The target is a CdiI immunity protein domain-containing protein from Erwiniaceae.

Target sequence: MNRLQKWRICRKYSSLGSMIRVFFSPQDCDSFGETIEVITQSYQEVFPGKEAQQALKTQIKEMLETTDDVDLSKRMSLITEEEFNPVKWGETWRSFLLRVLAVLE

Starting nanobody, numbered sequentially along the chain: QVQLVESGGGLVQPGGSLRLSCAASGRFFSFLDMNWVRQPPGKGLEWVSGISGRDGTTTYADSVEGRFTIIRDNDKKMVYLQMTSLKTEDTAVYYCARTLGIFIPMYYEGQGTQVTVSS

All structures and outcomes here come from computational predictions of the binding interface, not from measurements.

Relative to the starting nanobody, would Phe31Ile be expected to raise or lower binding to the target?

Prediction: Raise it, most likely. The starting nanobody has no reliable placement on the target, whereas the mutant settles with Ile31, in its first binding loop, against target Phe32. A smaller side chain that is still hydrophobic may fit more easily beside that ring. This mutant becomes the template, the best design so far and the basis for further edits.

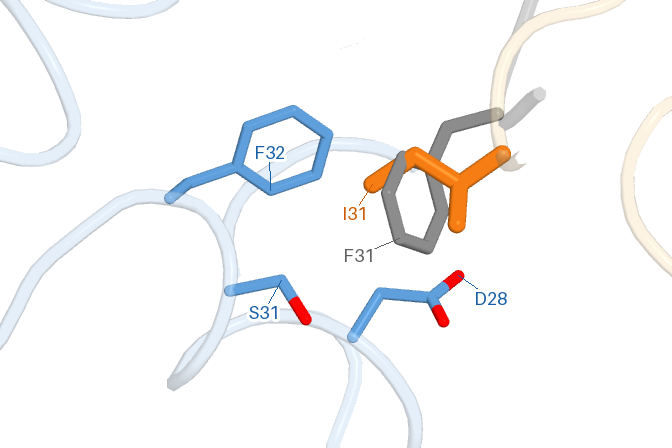
Phe31Ile near target Asp28, Ser31 and Phe32, with the old side chain gray, the new one orange and target residues blue. Only one of the repeated predictions is pictured each time, with dashes for its possible hydrogen bonds; some don't hold up in repeat predictions, and the text doesn't count them.

Is binding impaired by Leu100Lys?

Prediction: Yes, impaired. Leu100, in the binder's third loop, lies against target Met19, Val22, Phe23 and Phe47, and with lysine there the complex cannot be modelled with confidence. This hydrophobic patch probably offers nothing to compensate for burying a charge. The template keeps leucine.

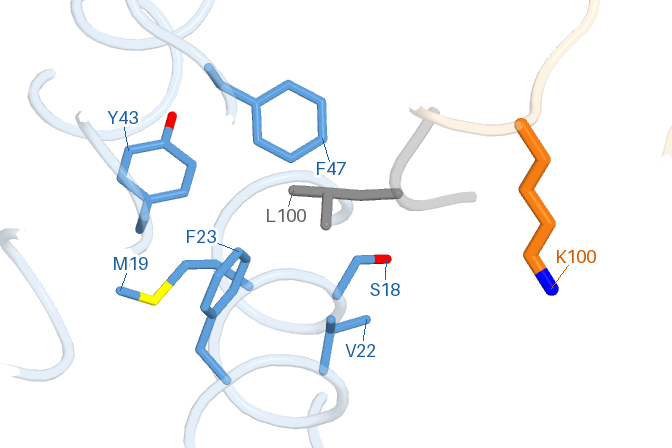
Leu100Lys laid onto the template's pose, among target Met19, Val22, Phe23 and Phe47.

Is the Thr99Tyr mutant a poorer binder than the template?

Prediction: No, a roughly equivalent binder. Thr99 only grazes target Phe47, and tyrosine finds no lasting partner. Elsewhere, binder Leu32 gains contact with target Phe32 while binder Leu100 loses target Met19, shifts that may offset each other. The edit is not kept.

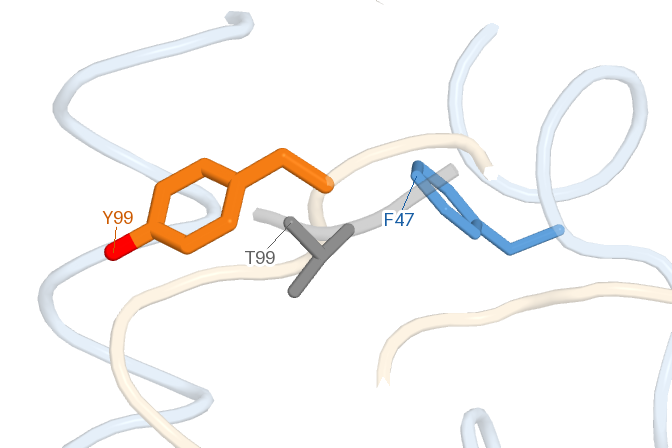
Thr99Tyr beside target Phe47.

Would Ile31Val/Gly101Arg be expected to raise or lower binding relative to the template?

Prediction: Lower it, most likely. In the template, Ile31 rests on target Phe32 and Gly101 just brushes target Ser18, but the mutant's placement is uncertain. Valine may be too short, or arginine may crowd a spot suited to glycine; the two effects cannot be separated. Both edits are dropped.

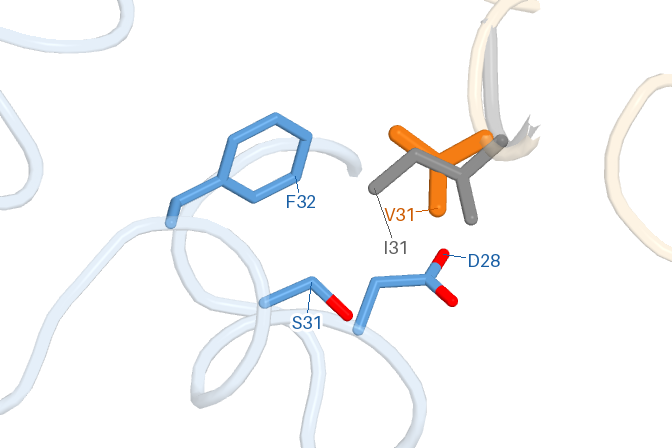
Ile31Val near target Asp28, Ser31 and Phe32.

Does Leu100Val impair binding?

Prediction: Yes, it does. Valine keeps target Phe47 but gives up Met19, Val22 and Phe23, and binder Tyr107 shifts from target Pro48 to Ala52. Being hydrophobic is apparently not enough at position 100: the side chain also needs the length to reach across the patch. Leucine stays.

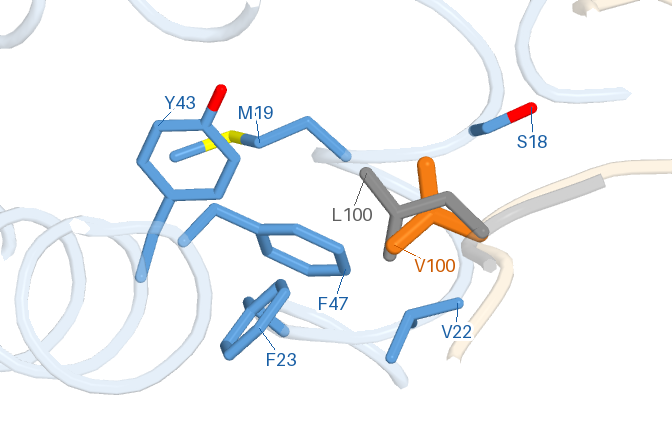
Leu100Val among target Met19, Val22, Phe23 and Phe47.

Is the Leu100Val/Phe103Tyr mutant a poorer binder than the template?

Prediction: Yes, a poorer binder. The template sets Leu100 in the hydrophobic patch and Phe103 against target Arg11 and Ser14, while the mutant has no dependable binding position. Leu100Val is already unfavorable alone, so this says little about the hydroxyl that tyrosine adds. Neither edit is kept.

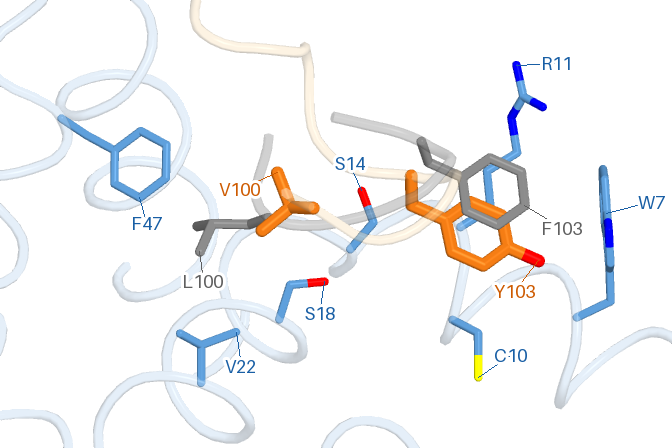
Leu100Val/Phe103Tyr with target Arg11, Ser14, Val22 and Phe47.

Relative to the template, would Leu100Met raise or lower binding?

Prediction: Neither; it would likely leave binding about unchanged. Methionine retains target Met19, Phe23 and Phe47, and trades Val22 for Ser18 and Tyr43. A flexible, nonpolar chain seems able to cover the patch where valine falls short. With no clear gain, the template retains leucine.

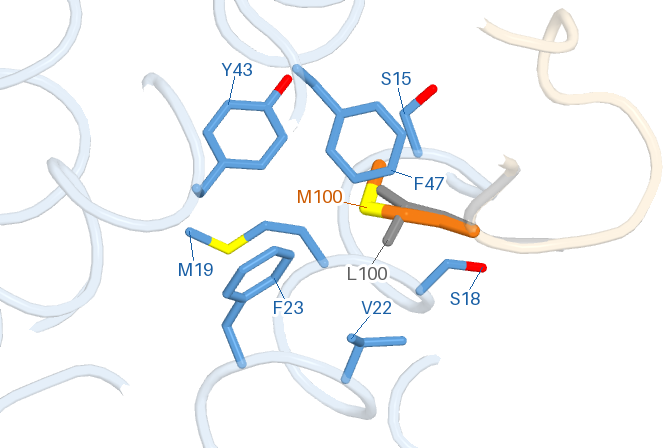
Leu100Met among target Ser18, Met19, Val22, Phe23, Tyr43 and Phe47.

Is binding impaired by Arg98Leu?

Prediction: Yes, impaired. Binder Arg98 leans on target Phe47, and the leucine mutant yields no convincing complex. Arginine's long chain and flat, charged tip can both sit well against an aromatic ring, an arrangement that the shorter leucine may fail to reproduce. Arg98 stays.

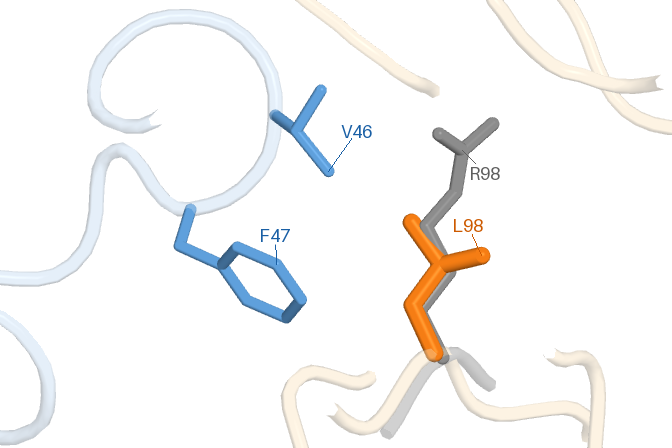
Arg98Leu beside target Val46 and Phe47.

Is the Leu32Tyr mutant a poorer binder than the template?

Prediction: Yes, a far poorer binder. Binder Leu32 makes a nonpolar contact with target Val46, and with tyrosine the nanobody can no longer be placed reliably. The bulky ring and its polar hydroxyl may not fit the space that leucine occupies. The edit is discarded.

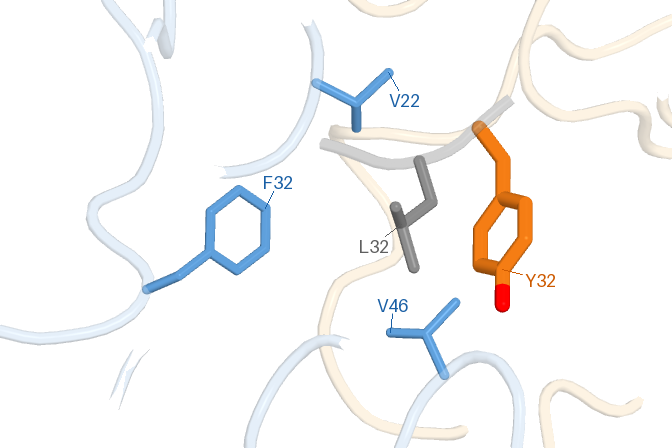
Leu32Tyr near target Val22, Phe32 and Val46.

Would Ile104Gln be expected to raise or lower binding relative to the template?

Prediction: Raise it, most likely. Ile104 simply rests against target Ser14 and Ser15, whereas glutamine hydrogen-bonds to both and stays packed against Ser15. An amide can pair with serine hydroxyls as a hydrocarbon cannot, which plausibly explains the gain. Binder Leu100 also picks up target Ser18. This mutant becomes the template.

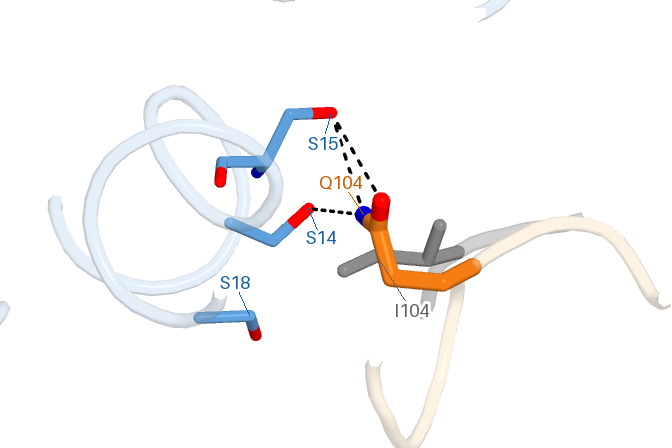
Ile104Gln beside target Ser14, Ser15 and Ser18.

Does Thr99Asn/Leu100Gly impair binding?

Prediction: Yes, severely. Thr99 hardly meets target Phe47, but Leu100 spans target Ser18, Met19, Val22, Phe23 and Phe47. Glycine removes that side chain entirely, and no trustworthy pose remains. Losing leucine is the likelier cause, although the asparagine is not tested separately. The template stands.

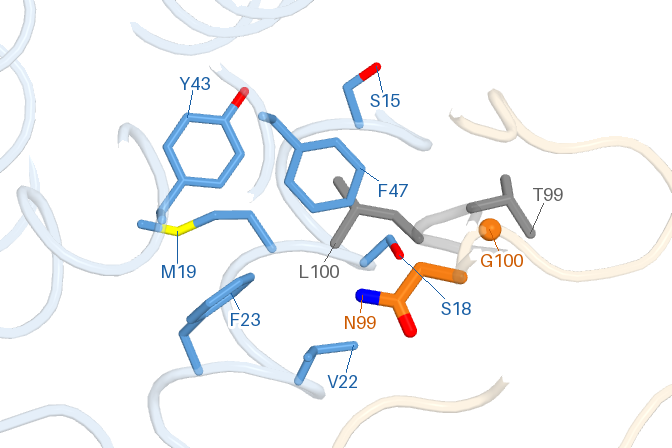
Thr99Asn/Leu100Gly with target Ser18, Met19, Val22, Phe23 and Phe47.

Is the Phe28Leu mutant a poorer binder than the template?

Prediction: Yes, a much poorer binder. Binder Phe28 lies against target Phe32, Ser42 and Val46, and with leucine the binding mode becomes uncertain. Both side chains are hydrophobic, so the breadth and flat shape of the ring probably matter here. Phenylalanine is retained.

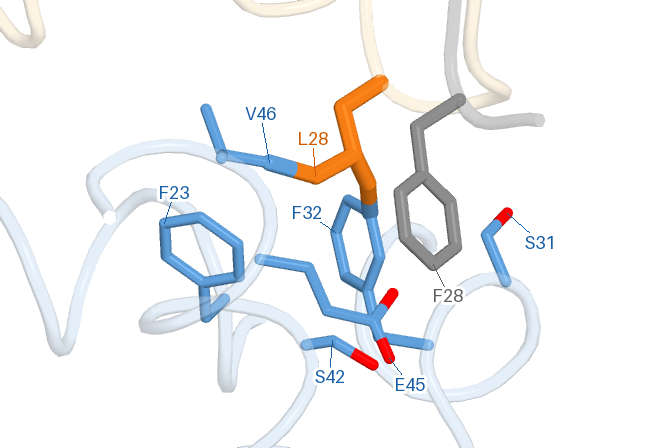
Phe28Leu among target Phe32, Ser42 and Val46.

Relative to the template, would Arg54Lys raise or lower binding?

Prediction: Lower it, most likely by a large margin. Arg54, in the binder's second loop, forms a salt bridge with target Asp28 and touches target Gln27. Lysine keeps the positive charge, yet gives no well-defined complex. Arginine's longer reach and broader hydrogen-bonding tip may be what this site needs. The edit is dropped.

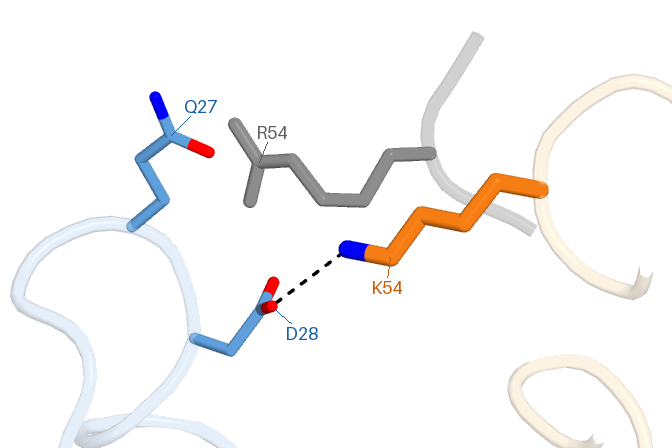
Arg54Lys beside target Gln27 and Asp28.

Is binding impaired by Leu100Asn?

Prediction: Yes, greatly impaired. Asparagine still touches target Ser18 and Phe47, and the residue adds a backbone hydrogen bond to Ser18, but contact with Met19, Val22 and Phe23 is gone. The new bond apparently cannot repay the loss of hydrophobic packing, even with a side chain of roughly leucine's shape. Leu100 remains.

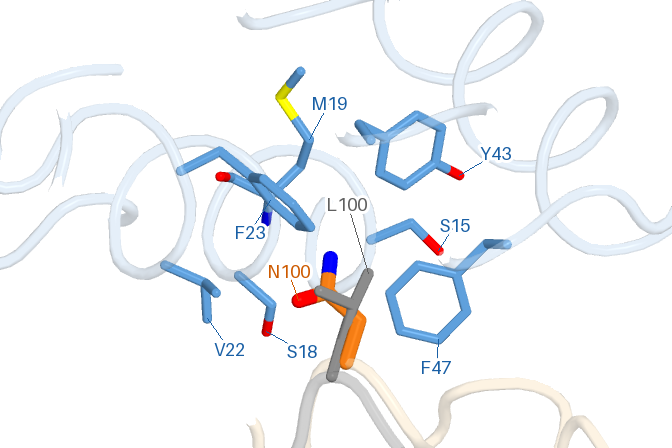
Leu100Asn among target Ser18, Met19, Val22, Phe23 and Phe47.

Is the Arg54Leu/Leu100Gln mutant a poorer binder than the template?

Prediction: Yes, a far poorer binder, with no credible placement on the target. Leucine at 54 cannot form the salt bridge to target Asp28, and glutamine at 100 brings a polar amide to the position that serves the hydrophobic patch. Either could be costly, and their shares are unknown. Neither is carried forward.

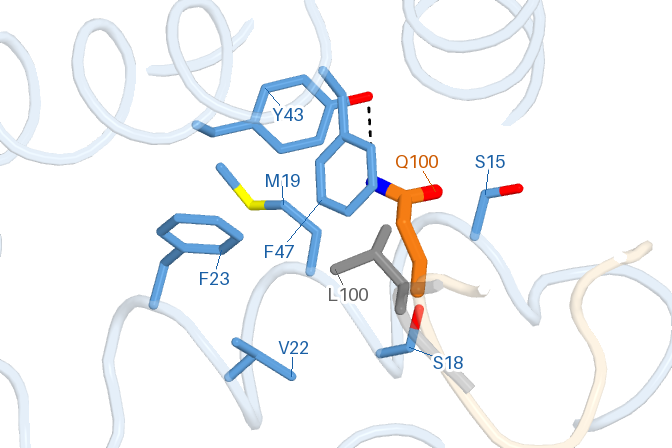
Leu100Gln among target Ser18, Met19, Val22, Phe23 and Phe47.

Would Ile31Tyr/Leu32Val be expected to raise or lower binding relative to the template?

Prediction: Lower it, most likely. Tyr31 keeps target Phe32 and adds Asp28, while position 32 exchanges target Val46 for Phe47. Binder Arg98 gains a hydrogen bond to the backbone of target Val46, and binder Gln104 gains one to the backbone of target Ser14, along with packing there. These contacts do not explain the decline, and neither edit can be singled out. The template is unchanged.

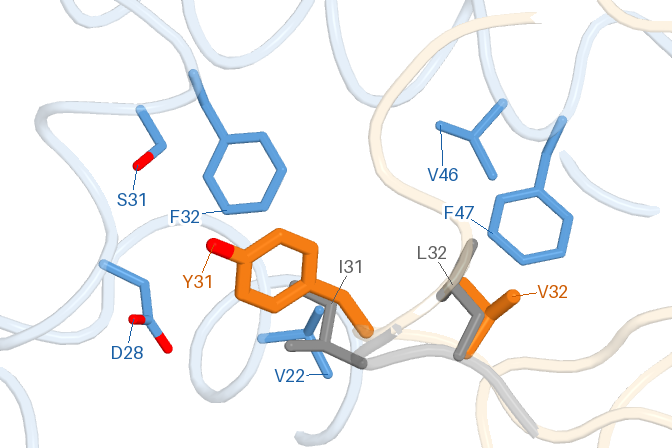
Ile31Tyr/Leu32Val, with the template laid onto the new pose, near target Asp28, Phe32, Val46 and Phe47.

Is binding impaired by Phe103Trp/Met106Phe?

Prediction: Not at all; it is enhanced. In the current template Phe103 only skims target Ser14, whereas tryptophan lies against both Arg11 and Ser14. Position 106 has no persistent target contact before or after. The larger ring at 103 is a plausible source of the gain, but an indirect contribution from Phe106 cannot be excluded. Both edits enter the template.

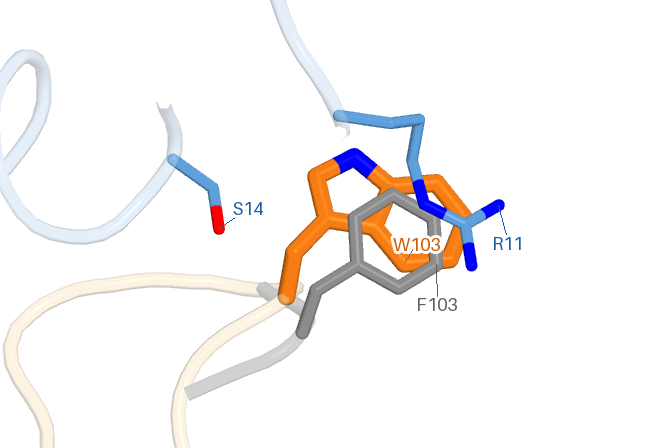
Phe103Trp beside target Arg11 and Ser14.

Is the Phe28Lys/Arg98Tyr mutant a poorer binder than the template?

Prediction: Yes, a much poorer binder. Lys28 touches target Ser31 and Phe32 but lacks the ring's contacts with Ser42 and Val46. Tyr98 stays on target Phe47 and adds a hydrogen bond to the backbone of Val46. Elsewhere, binder Ile31 gains target Val22, binder Leu32 loses target Phe32, and binder Arg54 forms a salt bridge with target Glu81 while coming close to the like charge of target Arg21. This suggests an unfavorable shift of the interface, to which either edit could contribute. Both are discarded.

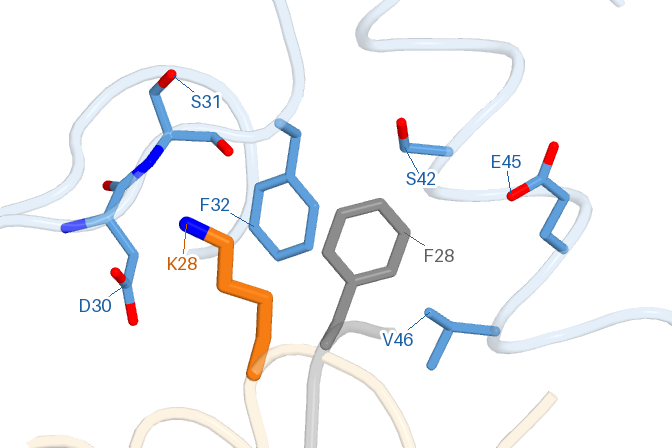
Phe28Lys near target Ser31, Phe32, Ser42 and Val46.

Relative to the template, would Gln104Leu raise or lower binding?

Prediction: Lower it, most likely. Leucine sits against target Ser14 and Ser15 but cannot make glutamine's hydrogen bonds to them. It resembles the original isoleucine in this, which supports the inference that polar pairing matters at this position. Gln104 stays.

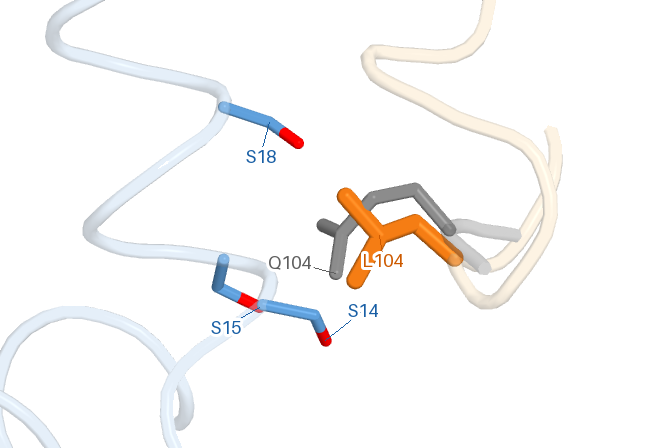
Gln104Leu beside target Ser14, Ser15 and Ser18.

The best design overall is Phe31Ile/Phe103Trp/Ile104Gln/Met106Phe. It is predicted to bind far better than the starting nanobody, although its interface is modelled with only moderate confidence.

Final sequence: QVQLVESGGGLVQPGGSLRLSCAASGRFFSILDMNWVRQPPGKGLEWVSGISGRDGTTTYADSVEGRFTIIRDNDKKMVYLQMTSLKTEDTAVYYCARTLGIWQPFYYEGQGTQVTVSS

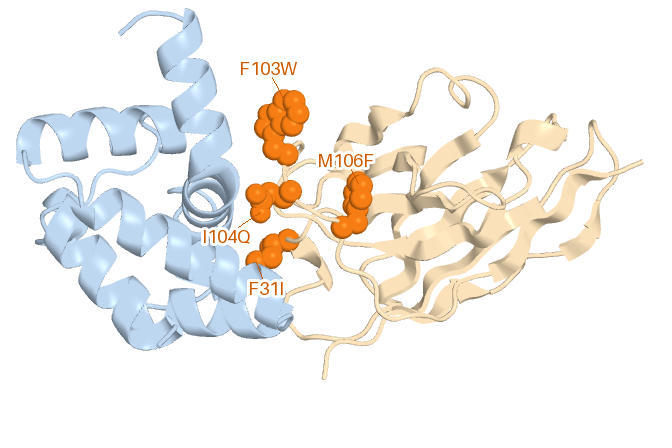
The whole final complex, with the target pale blue, the binder pale orange and the side chains that differ from the start as orange spheres.

The predictions favor a binder that covers this target's hydrophobic, largely helical face and matches the polar groups around it. Binder position 100 needs a nonpolar side chain with reach, leucine or methionine, for the patch around target Met19, Phe23 and Phe47. In the first loop, aromatic Phe28 and aliphatic Ile31 and Leu32 together cover target Phe32 and Val46. Binder Arg98 and Tyr107 also lie against target Phe47, and Trp103, favored in company with Phe106, offers a broad ring to target Arg11 and Ser14.

Among the polar contacts, the predictions favor glutamine at 104 to hydrogen-bond with target Ser14 and Ser15, and arginine at 54 to pair with target Asp28. Binder Arg27 forms a salt bridge with target Glu45, though like Tyr107 it is never tested by an edit. The predictions argue against short, polar or charged residues at 100, tyrosine at 32, leucine at 98, and leucine or isoleucine at 104. They also warn against assuming that a similar side chain will do, since Phe28Leu and Arg54Lys each carry a large predicted cost.